Q: What is the target?

A: It is a bacterial protein, a probable Fe(2+)-trafficking protein, and the binder is a nanobody. All structures here are computed, as is every verdict on whether a change helps, harms or preserves binding; nothing is measured.

Q: Here are the sequences, each numbered sequentially from its first residue.

Target: MTEQSQDRIVFCQKFQKKLPGLTQPPLPGELGMRIFEHISYQAWQEWRTEQTKIINELKLKVFEKSAQDTLQQHLQKFLFENAKTIFDDKANS

Starting nanobody: EVQLVESGGGLVQAGESLRLSCAASGSSAPISEMGWYRQPPGKQREGVAAISSYGSTVYAESVKGRFAISKANAKNTVYLQMNSLRPEDTAVYYCKVLGEGDFYWGQGTQVTVSS

Structure prediction before any mutation:
Amino acid sequence: MTEQSQDRIVFCQKFQKKLPGLTQPPLPGELGMRIFEHISYQAWQEWRTEQTKIINELKLKVFEKSAQDTLQQHLQKFLFENAKTIFDDKANS
Amino acid sequence: EVQLVESGGGLVQAGESLRLSCAASGSSAPISEMGWYRQPPGKQREGVAAISSYGSTVYAESVKGRFAISKANAKNTVYLQMNSLRPEDTAVYYCKVLGEGDFYWGQGTQVTVSS
């Protein structure tokens, strides 16, 4: 259960602006740290809503590996499709 | 506004090592990614290595196994350990940072590798 931090500002990669972040990583490991560092509370809440819709529409059994892989692919696109990288061809050409 | 302070360049002989550093300041949000480009004499600037705030790394093929990028998150500082240097590694090395949605470049540090 992650909560909004009013004192912690991130540059949200989904919305491409500074917004309040999360108080702790919402997932373990490298992905959780990526979200914690770069995704706003608002974007995370929108993902949780979207995640529920995806589970219901695709009838995913969330304990299964294939469902977890599917959800991770959707998470990556939903949160990070607008993210820039320093080796991004559009930013570096 | 992000400001960058680079250090660590110089003249070395082939086979020797150098360590570059770049410290970023002035960001109110976590820095997204830090890394290095280089511009060899007479050539276009090319990417060398990058590291994300969460530790993911990428390297140019020409430097894999010889160069290692690392960071000190508490200091917003990135390091490039350059081992087994070759004359073709001679270039001006530029720190590049993605902070608060924008790209920032260092002034550049000359690395010269003599045979």
């Amino acid at each position: 259960m992650t909560e909004q931090s009013q004192d912690r500002i991130v540059f949200c990669q989904k919305f491409q602006k500074k917004l309040p972040g999360l108080t702790q990583p919402p997932l373990p490991g490298e992905l959780g740290m990526r979200i914690f560092e770069h995704i706003s509370y608002q974007a995370w809440q929108e993902w949780r809503t979207e995640q529920t819709k995806i589970i219901n529409e695709l009838k995913l059994k969330v304990f299964e590996k294939s469902a977890q892989d599917t959800l991770q692919q959707h998470l990556q696109k939903f949160l990070f499709e607008n993210a820039k990288t320093i080796f991004d061809d559009k930013a570096n050409s | 506004e992000v400001q960058l302070v680079e250090s660590g360049g110089g003249l070395v002989q082939a086979g020797e090592s150098l360590r570059l550093s770049c410290a970023a300041s002035g960001s109110s949000a976590p820095i997204s990614e830090m890394g290095w480009y280089r511009q060899p004499p007479g050539k276009q600037r090319e990417g060398v290595a990058a590291i994300s705030s969460y530790g993911s790394t990428v390297y140019a093929e020409s430097v894999k196994g010889r160069f290692a990028i690392s960071k000190a998150n508490a200091k917003n500082t990135v390091y490039l350990q350059m081992n087994s240097l070759r004359p073709e590694d001679t270039a001006v090395y530029y720190c590049k940072v993605l902070g608060e949605g924008d790209f920032y470049w260092g002034q550049g540090t000359q690395v010269t590798v003599s045979s």

Where is the site?

A: It spans the target's strands around Val10 and Lys18, a helical face from Glu30 to His38, and a loop from Lys84 to Asn92. Each step is compared with the template, the best design so far.

Q: The first step combines E33S and M34W in CDR1 with V58F in CDR2. What happens?

A: Predicted affinity falls sharply, and no reliable pose emerges. In the template, the binder's Glu33 lies against the target's Thr85 and Ile86 and hydrogen-bonds to the Ile86 backbone. Met34 grazes Ile86, and Val58 rests on Phe87. Serine may be too short, or the rings too bulky, but no single substitution can be blamed.

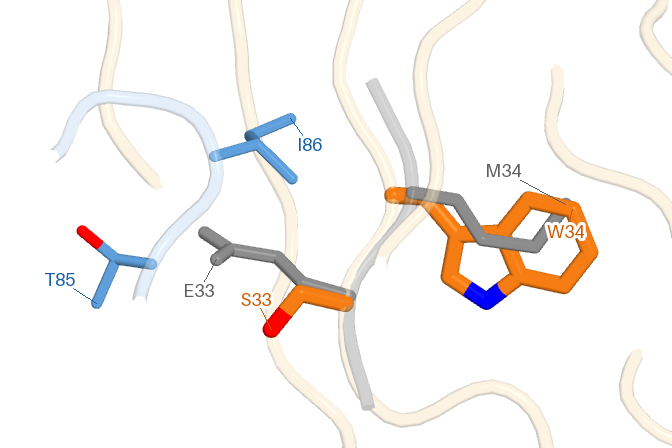
E33S and M34W laid onto the earlier pose near Thr85 and Ile86, with old side chains gray, new ones orange and target residues blue. Only one of the repeated predictions is pictured each time, with dashes for its possible hydrogen bonds; the description keeps to bonds found in a majority of the models.

Q: What about A29M and P30I in CDR1, with S53Q in CDR2?

A: Predicted affinity rises, making this the template. Where Pro30 met the target's Glu37, Ile30 nestles against Ile9, Val10, Phe11 and Lys18, a largely greasy patch that plausibly suits it. Met29 has no stable contact, whereas Ala29 touched Val10, and the hydrogen bond from position 53 moves from His38 to Glu37. Elsewhere, the binder's Glu100 gains packing on Phe11, while Ser28 and Lys96 lose hydrogen bonds to Lys18 and Asn92.

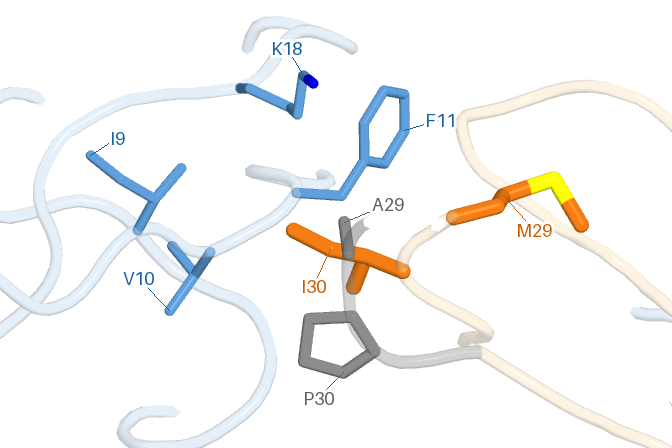
P30I and A29M near Ile9, Val10, Phe11 and Lys18, with the old binder laid onto the new pose.

Q: And I30P, restoring proline alone?

A: The result is a steep fall in predicted affinity, with no dependable pose. This isolates Ile30 as important to the template. Proline probably cannot fill the same strand patch, and it also constrains the loop.

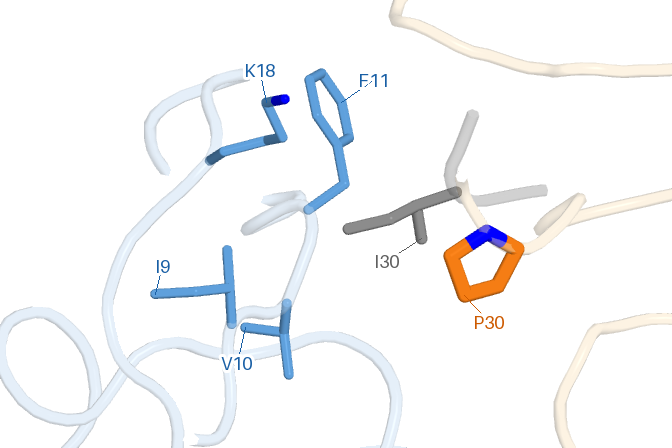
I30P laid onto the earlier pose beside Ile9, Val10, Phe11 and Lys18.

Q: How does I30E fare?

A: Predicted affinity falls sharply here too, leaving the pose uncertain. Glutamate could in principle pair with the target's Lys18, but it brings charge to Ile9, Val10 and Phe11. Both replacements suggest a need for hydrophobic reach.

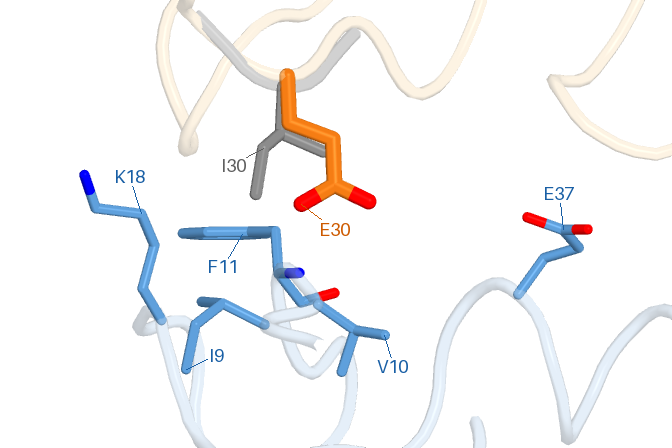
I30E laid onto the earlier pose near Ile9, Val10, Phe11, Lys18 and Glu37.

Q: What does Y54D do in CDR2?

A: It brings a large fall in predicted affinity, and the binder has no settled placement. Tyr54 spreads across the target's Glu30, Met33, Arg34, Glu37 and His38. Aspartate gives up that broad ring and is likely repelled by the glutamates.

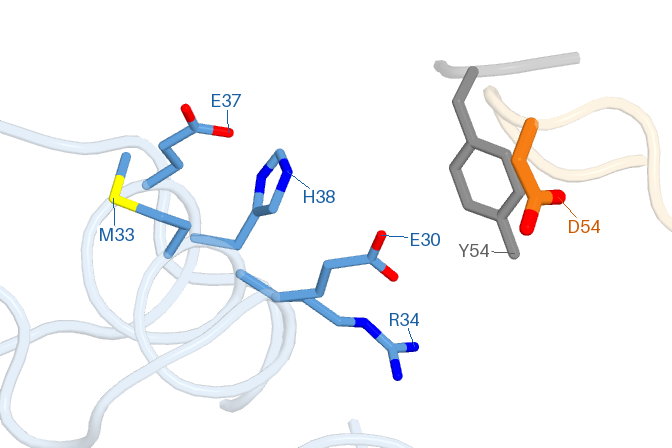
Y54D beside Glu30, Met33, Arg34, Glu37 and His38.

Q: What follows from Q53S, a return to serine?

A: Predicted affinity rises, and this becomes the template, keeping Met29 and Ile30. Gln53 hydrogen-bonded to the target's Glu37, while Ser53 only brushes Glu37 and His38. The contacts do not explain the gain, though they show that a hydrogen bond need not be worth keeping.

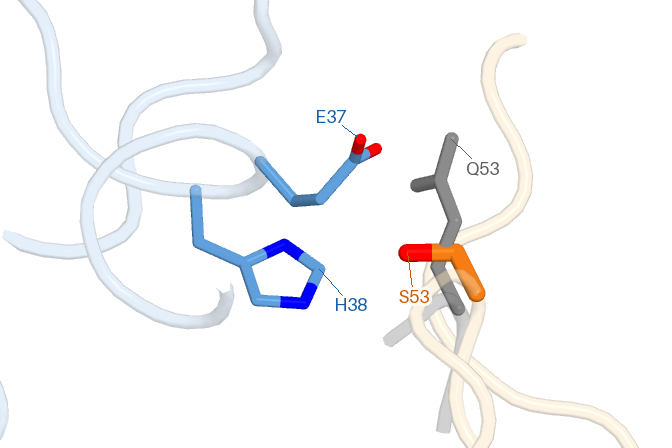
Q53S next to Glu37 and His38.

Q: Now S56E in CDR2, with G101L and F103Y in CDR3?

A: Together they make predicted affinity fall steeply, with no trustworthy pose. In the template, Ser56 hydrogen-bonds to the target's Glu30, the Gly101 backbone bonds to Lys84, and Phe103 covers Lys84, Thr85 and Ile86. Charge repulsion, crowding or an awkward hydroxyl could each contribute.

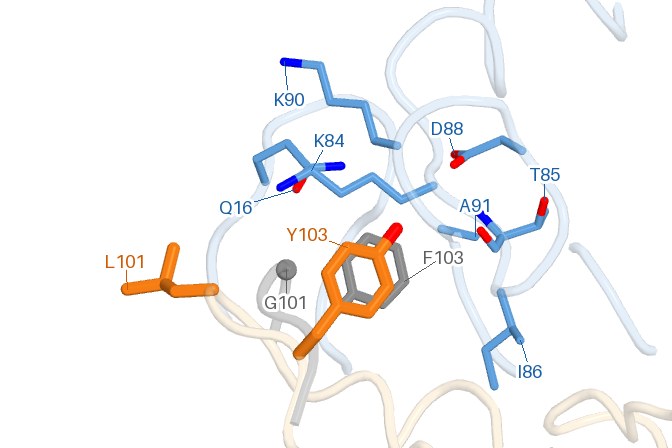
F103Y and G101L laid onto the earlier pose near Gln16, Lys84, Thr85, Ile86 and Ala91.

Q: And G99L in CDR3?

A: Predicted affinity is about unchanged, so the template stays. Neither glycine nor leucine makes lasting contact with the target here, so the added bulk seems to be tolerated without being used.

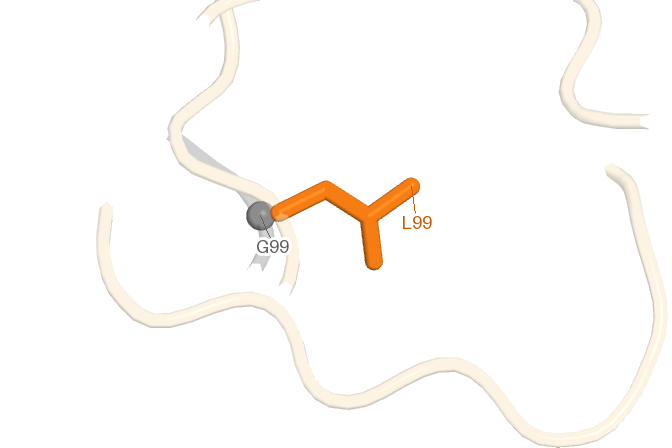
G99L, with no target residue close enough to be drawn.

Q: What about L98S, next door?

A: Predicted affinity falls a long way, and the pose becomes unreliable. Leu98 leans on the target's Lys84, whose long carbon stem offers a nonpolar surface. Small, polar serine probably cannot replace that packing.

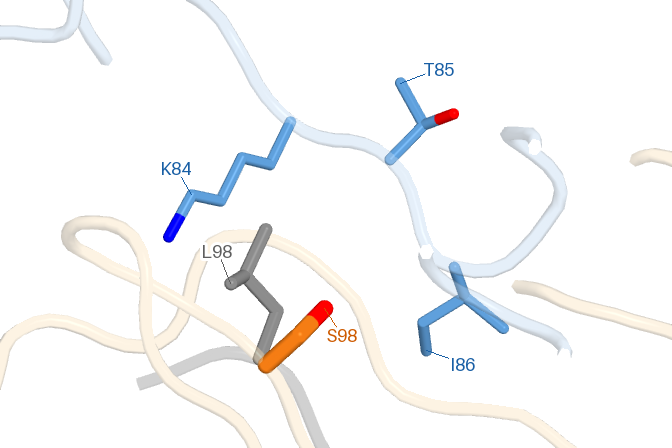
L98S laid onto the earlier pose near Lys84, Thr85 and Ile86.

Q: How does G35L in CDR1 turn out?

A: There is a sharp fall in predicted affinity, with no convincing pose. Gly35 only skims the target's Ile86. Having no side chain, it may leave room that Ile86 needs and leucine would occupy.

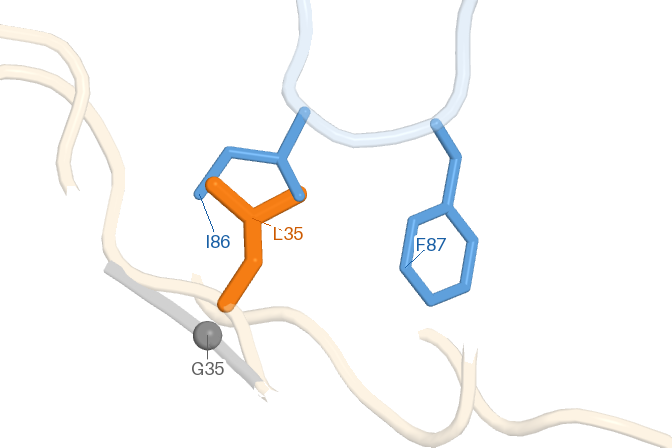
G35L laid onto the earlier pose beside Ile86 and Phe87.

Q: And G101K in CDR3?

A: Predicted affinity again falls heavily, and no clear pose forms. Gly101 hydrogen-bonds through its backbone to the target's Lys84. A side chain may disturb the loop shape behind that bond, and lysine adds a like charge. The earlier combination containing Leu101 fits a preference for glycine without proving it.

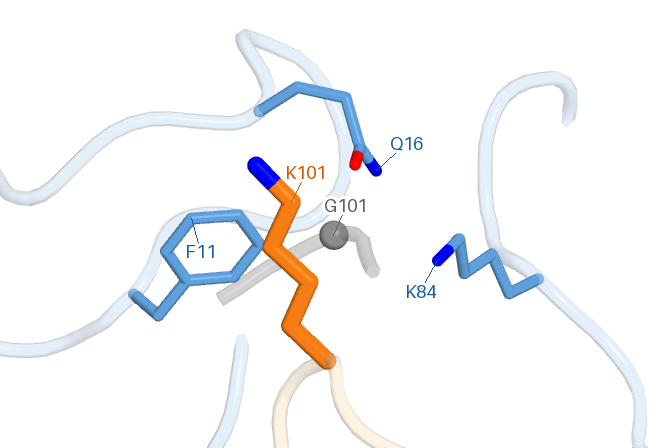
G101K near Phe11, Gln16 and Lys84.

Q: What happens with E33P in CDR1?

A: Predicted affinity falls sharply. Proline cannot keep Glu33's hydrogen bond to the target's Ile86 backbone, and the binder shifts. Pro33 now meets Glu81 and Ile86, while Ile30 leaves Ile9, Val10 and Phe11 for Lys77. New contacts, such as the binder's Ser32 bonding to Glu81, apparently do not compensate.

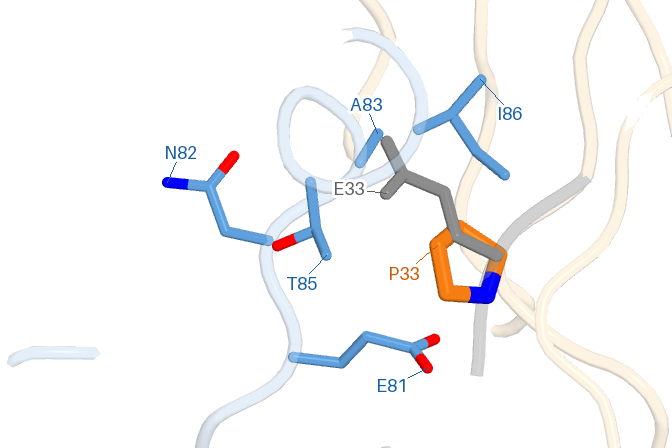
E33P near Glu81, Ala83, Thr85 and Ile86, with the old binder laid onto the new pose.

Q: And S32Y, beside it?

A: The fall in predicted affinity is large. Ser32 only grazes the target's Gln13 and His38, whereas Tyr32 presses against Phe11 and His38 and hydrogen-bonds to the Phe11 backbone. But the binder's Ile30 loses Ile9, Val10 and Phe11, suggesting that the ring displaces something more valuable than it adds.

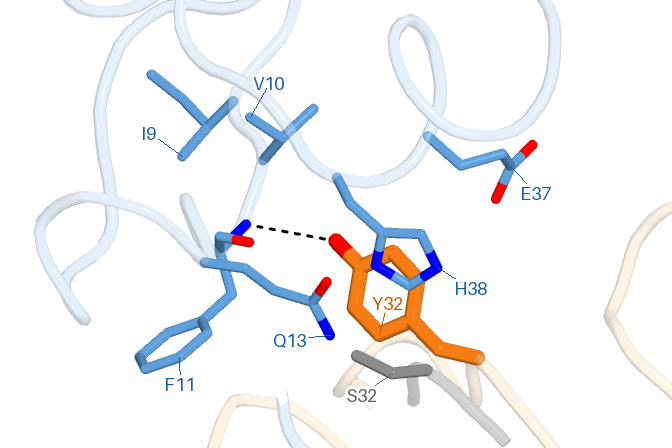
S32Y near Ile9, Val10, Phe11, Gln13 and His38.

Q: What about S53T and Y54F in CDR2, with V97L in CDR3?

A: Predicted affinity falls, though less steeply. Like their predecessors, Thr53 just brushes the target's Glu37 and His38, and Leu97 just brushes Ile86. Phe54 stays on the helical face, trading Met33 for Glu37, and the binder's Glu33 loses its packing on Thr85. Which substitution is responsible remains unclear.

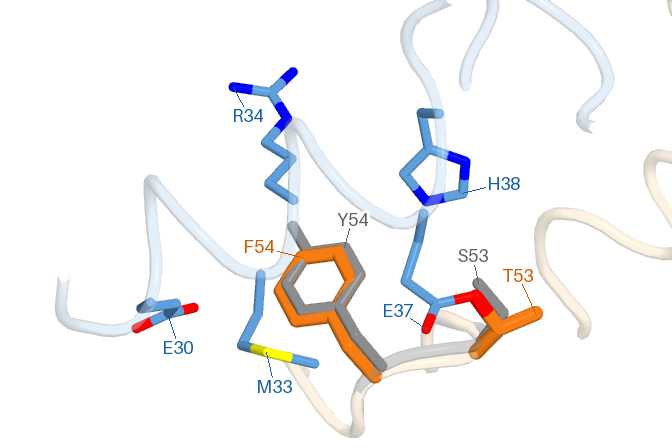
Y54F and S53T beside Glu30, Met33, Arg34, Glu37 and His38.

Q: How does Y54H fare?

A: With histidine, predicted affinity rises, and the template is updated. His54 keeps tyrosine's packing on the target's Glu30, Met33, Arg34 and His38, adds Glu37, and hydrogen-bonds to Glu30 and His38, although the binder's Ser56 loses its own bond to Glu30. A polar ring seems to suit this charged face: aspartate lacks the ring, and phenylalanine lacks the hydrogen-bonding atoms.

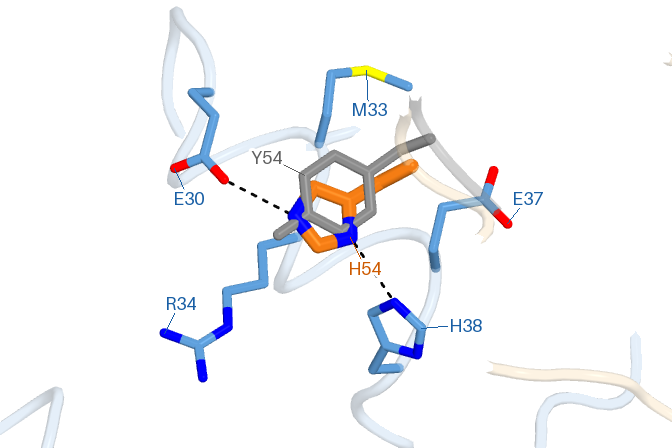
Y54H beside Glu30, Met33, Arg34, Glu37 and His38.

Q: And A50S in CDR2?

A: Predicted affinity holds roughly level, so Ala50 stays. Alanine rests on the target's Ile86, and serine touches Phe87 as well, to no evident benefit. Either small side chain appears to fit.

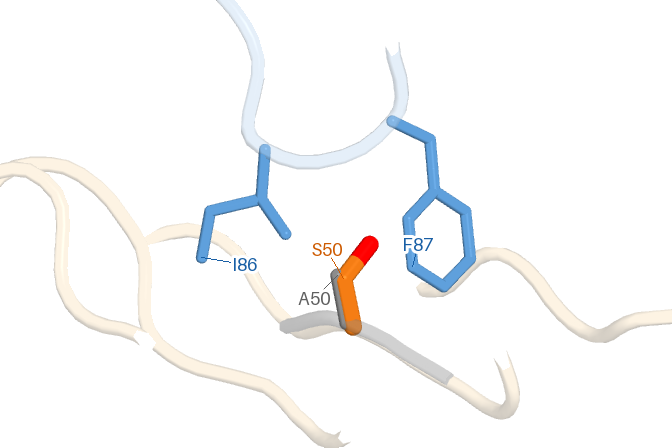
A50S next to Ile86 and Phe87.

Q: Which design comes out best overall?

A: The one carrying A29M, P30I and Y54H. Its predicted affinity is far above the starting design's, and its interface is modelled with confidence.

Final nanobody: EVQLVESGGGLVQAGESLRLSCAASGSSMIISEMGWYRQPPGKQREGVAAISSHGSTVYAESVKGRFAISKANAKNTVYLQMNSLRPEDTAVYYCKVLGEGDFYWGQGTQVTVSS

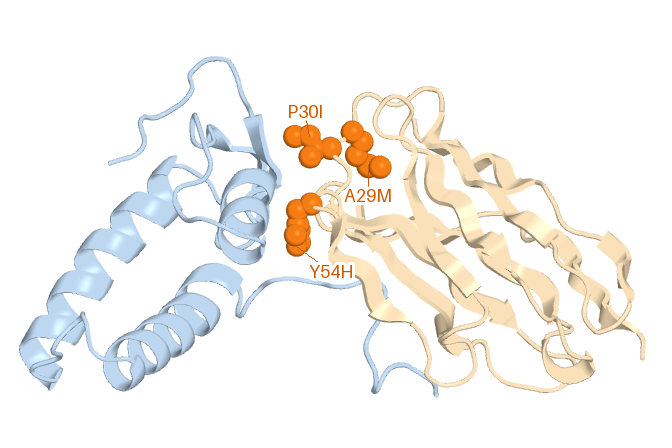
The whole final complex, with the target pale blue, the binder pale orange and side chains that differ from the start as orange spheres.

Q: What does this target want from a binder?

A: The predictions favor a hydrophobic isoleucine at binder position 30, against the target's Ile9, Val10 and Phe11, and a polar ring, histidine, at 54 on the helical face. Met29 is carried along with no demonstrated role.

At the target's loop, they favor keeping Glu33 for its bond to the Ile86 backbone, and Leu98 and Gly101 against Lys84. The binder's Tyr37, Lys96 and Phe103 also surround Ile86, Val58 meets Phe87, and Glu100 forms a salt bridge with Lys18, though none of these is tested alone.

Small residues are favored at binder positions 32, 35 and 53, while 50 accepts serine and 99 accepts leucine. The predictions argue against acidic side chains at 30 or 54, proline at 30 or 33, serine at 98, lysine at 101, and any new contact that pulls Ile30 off its patch.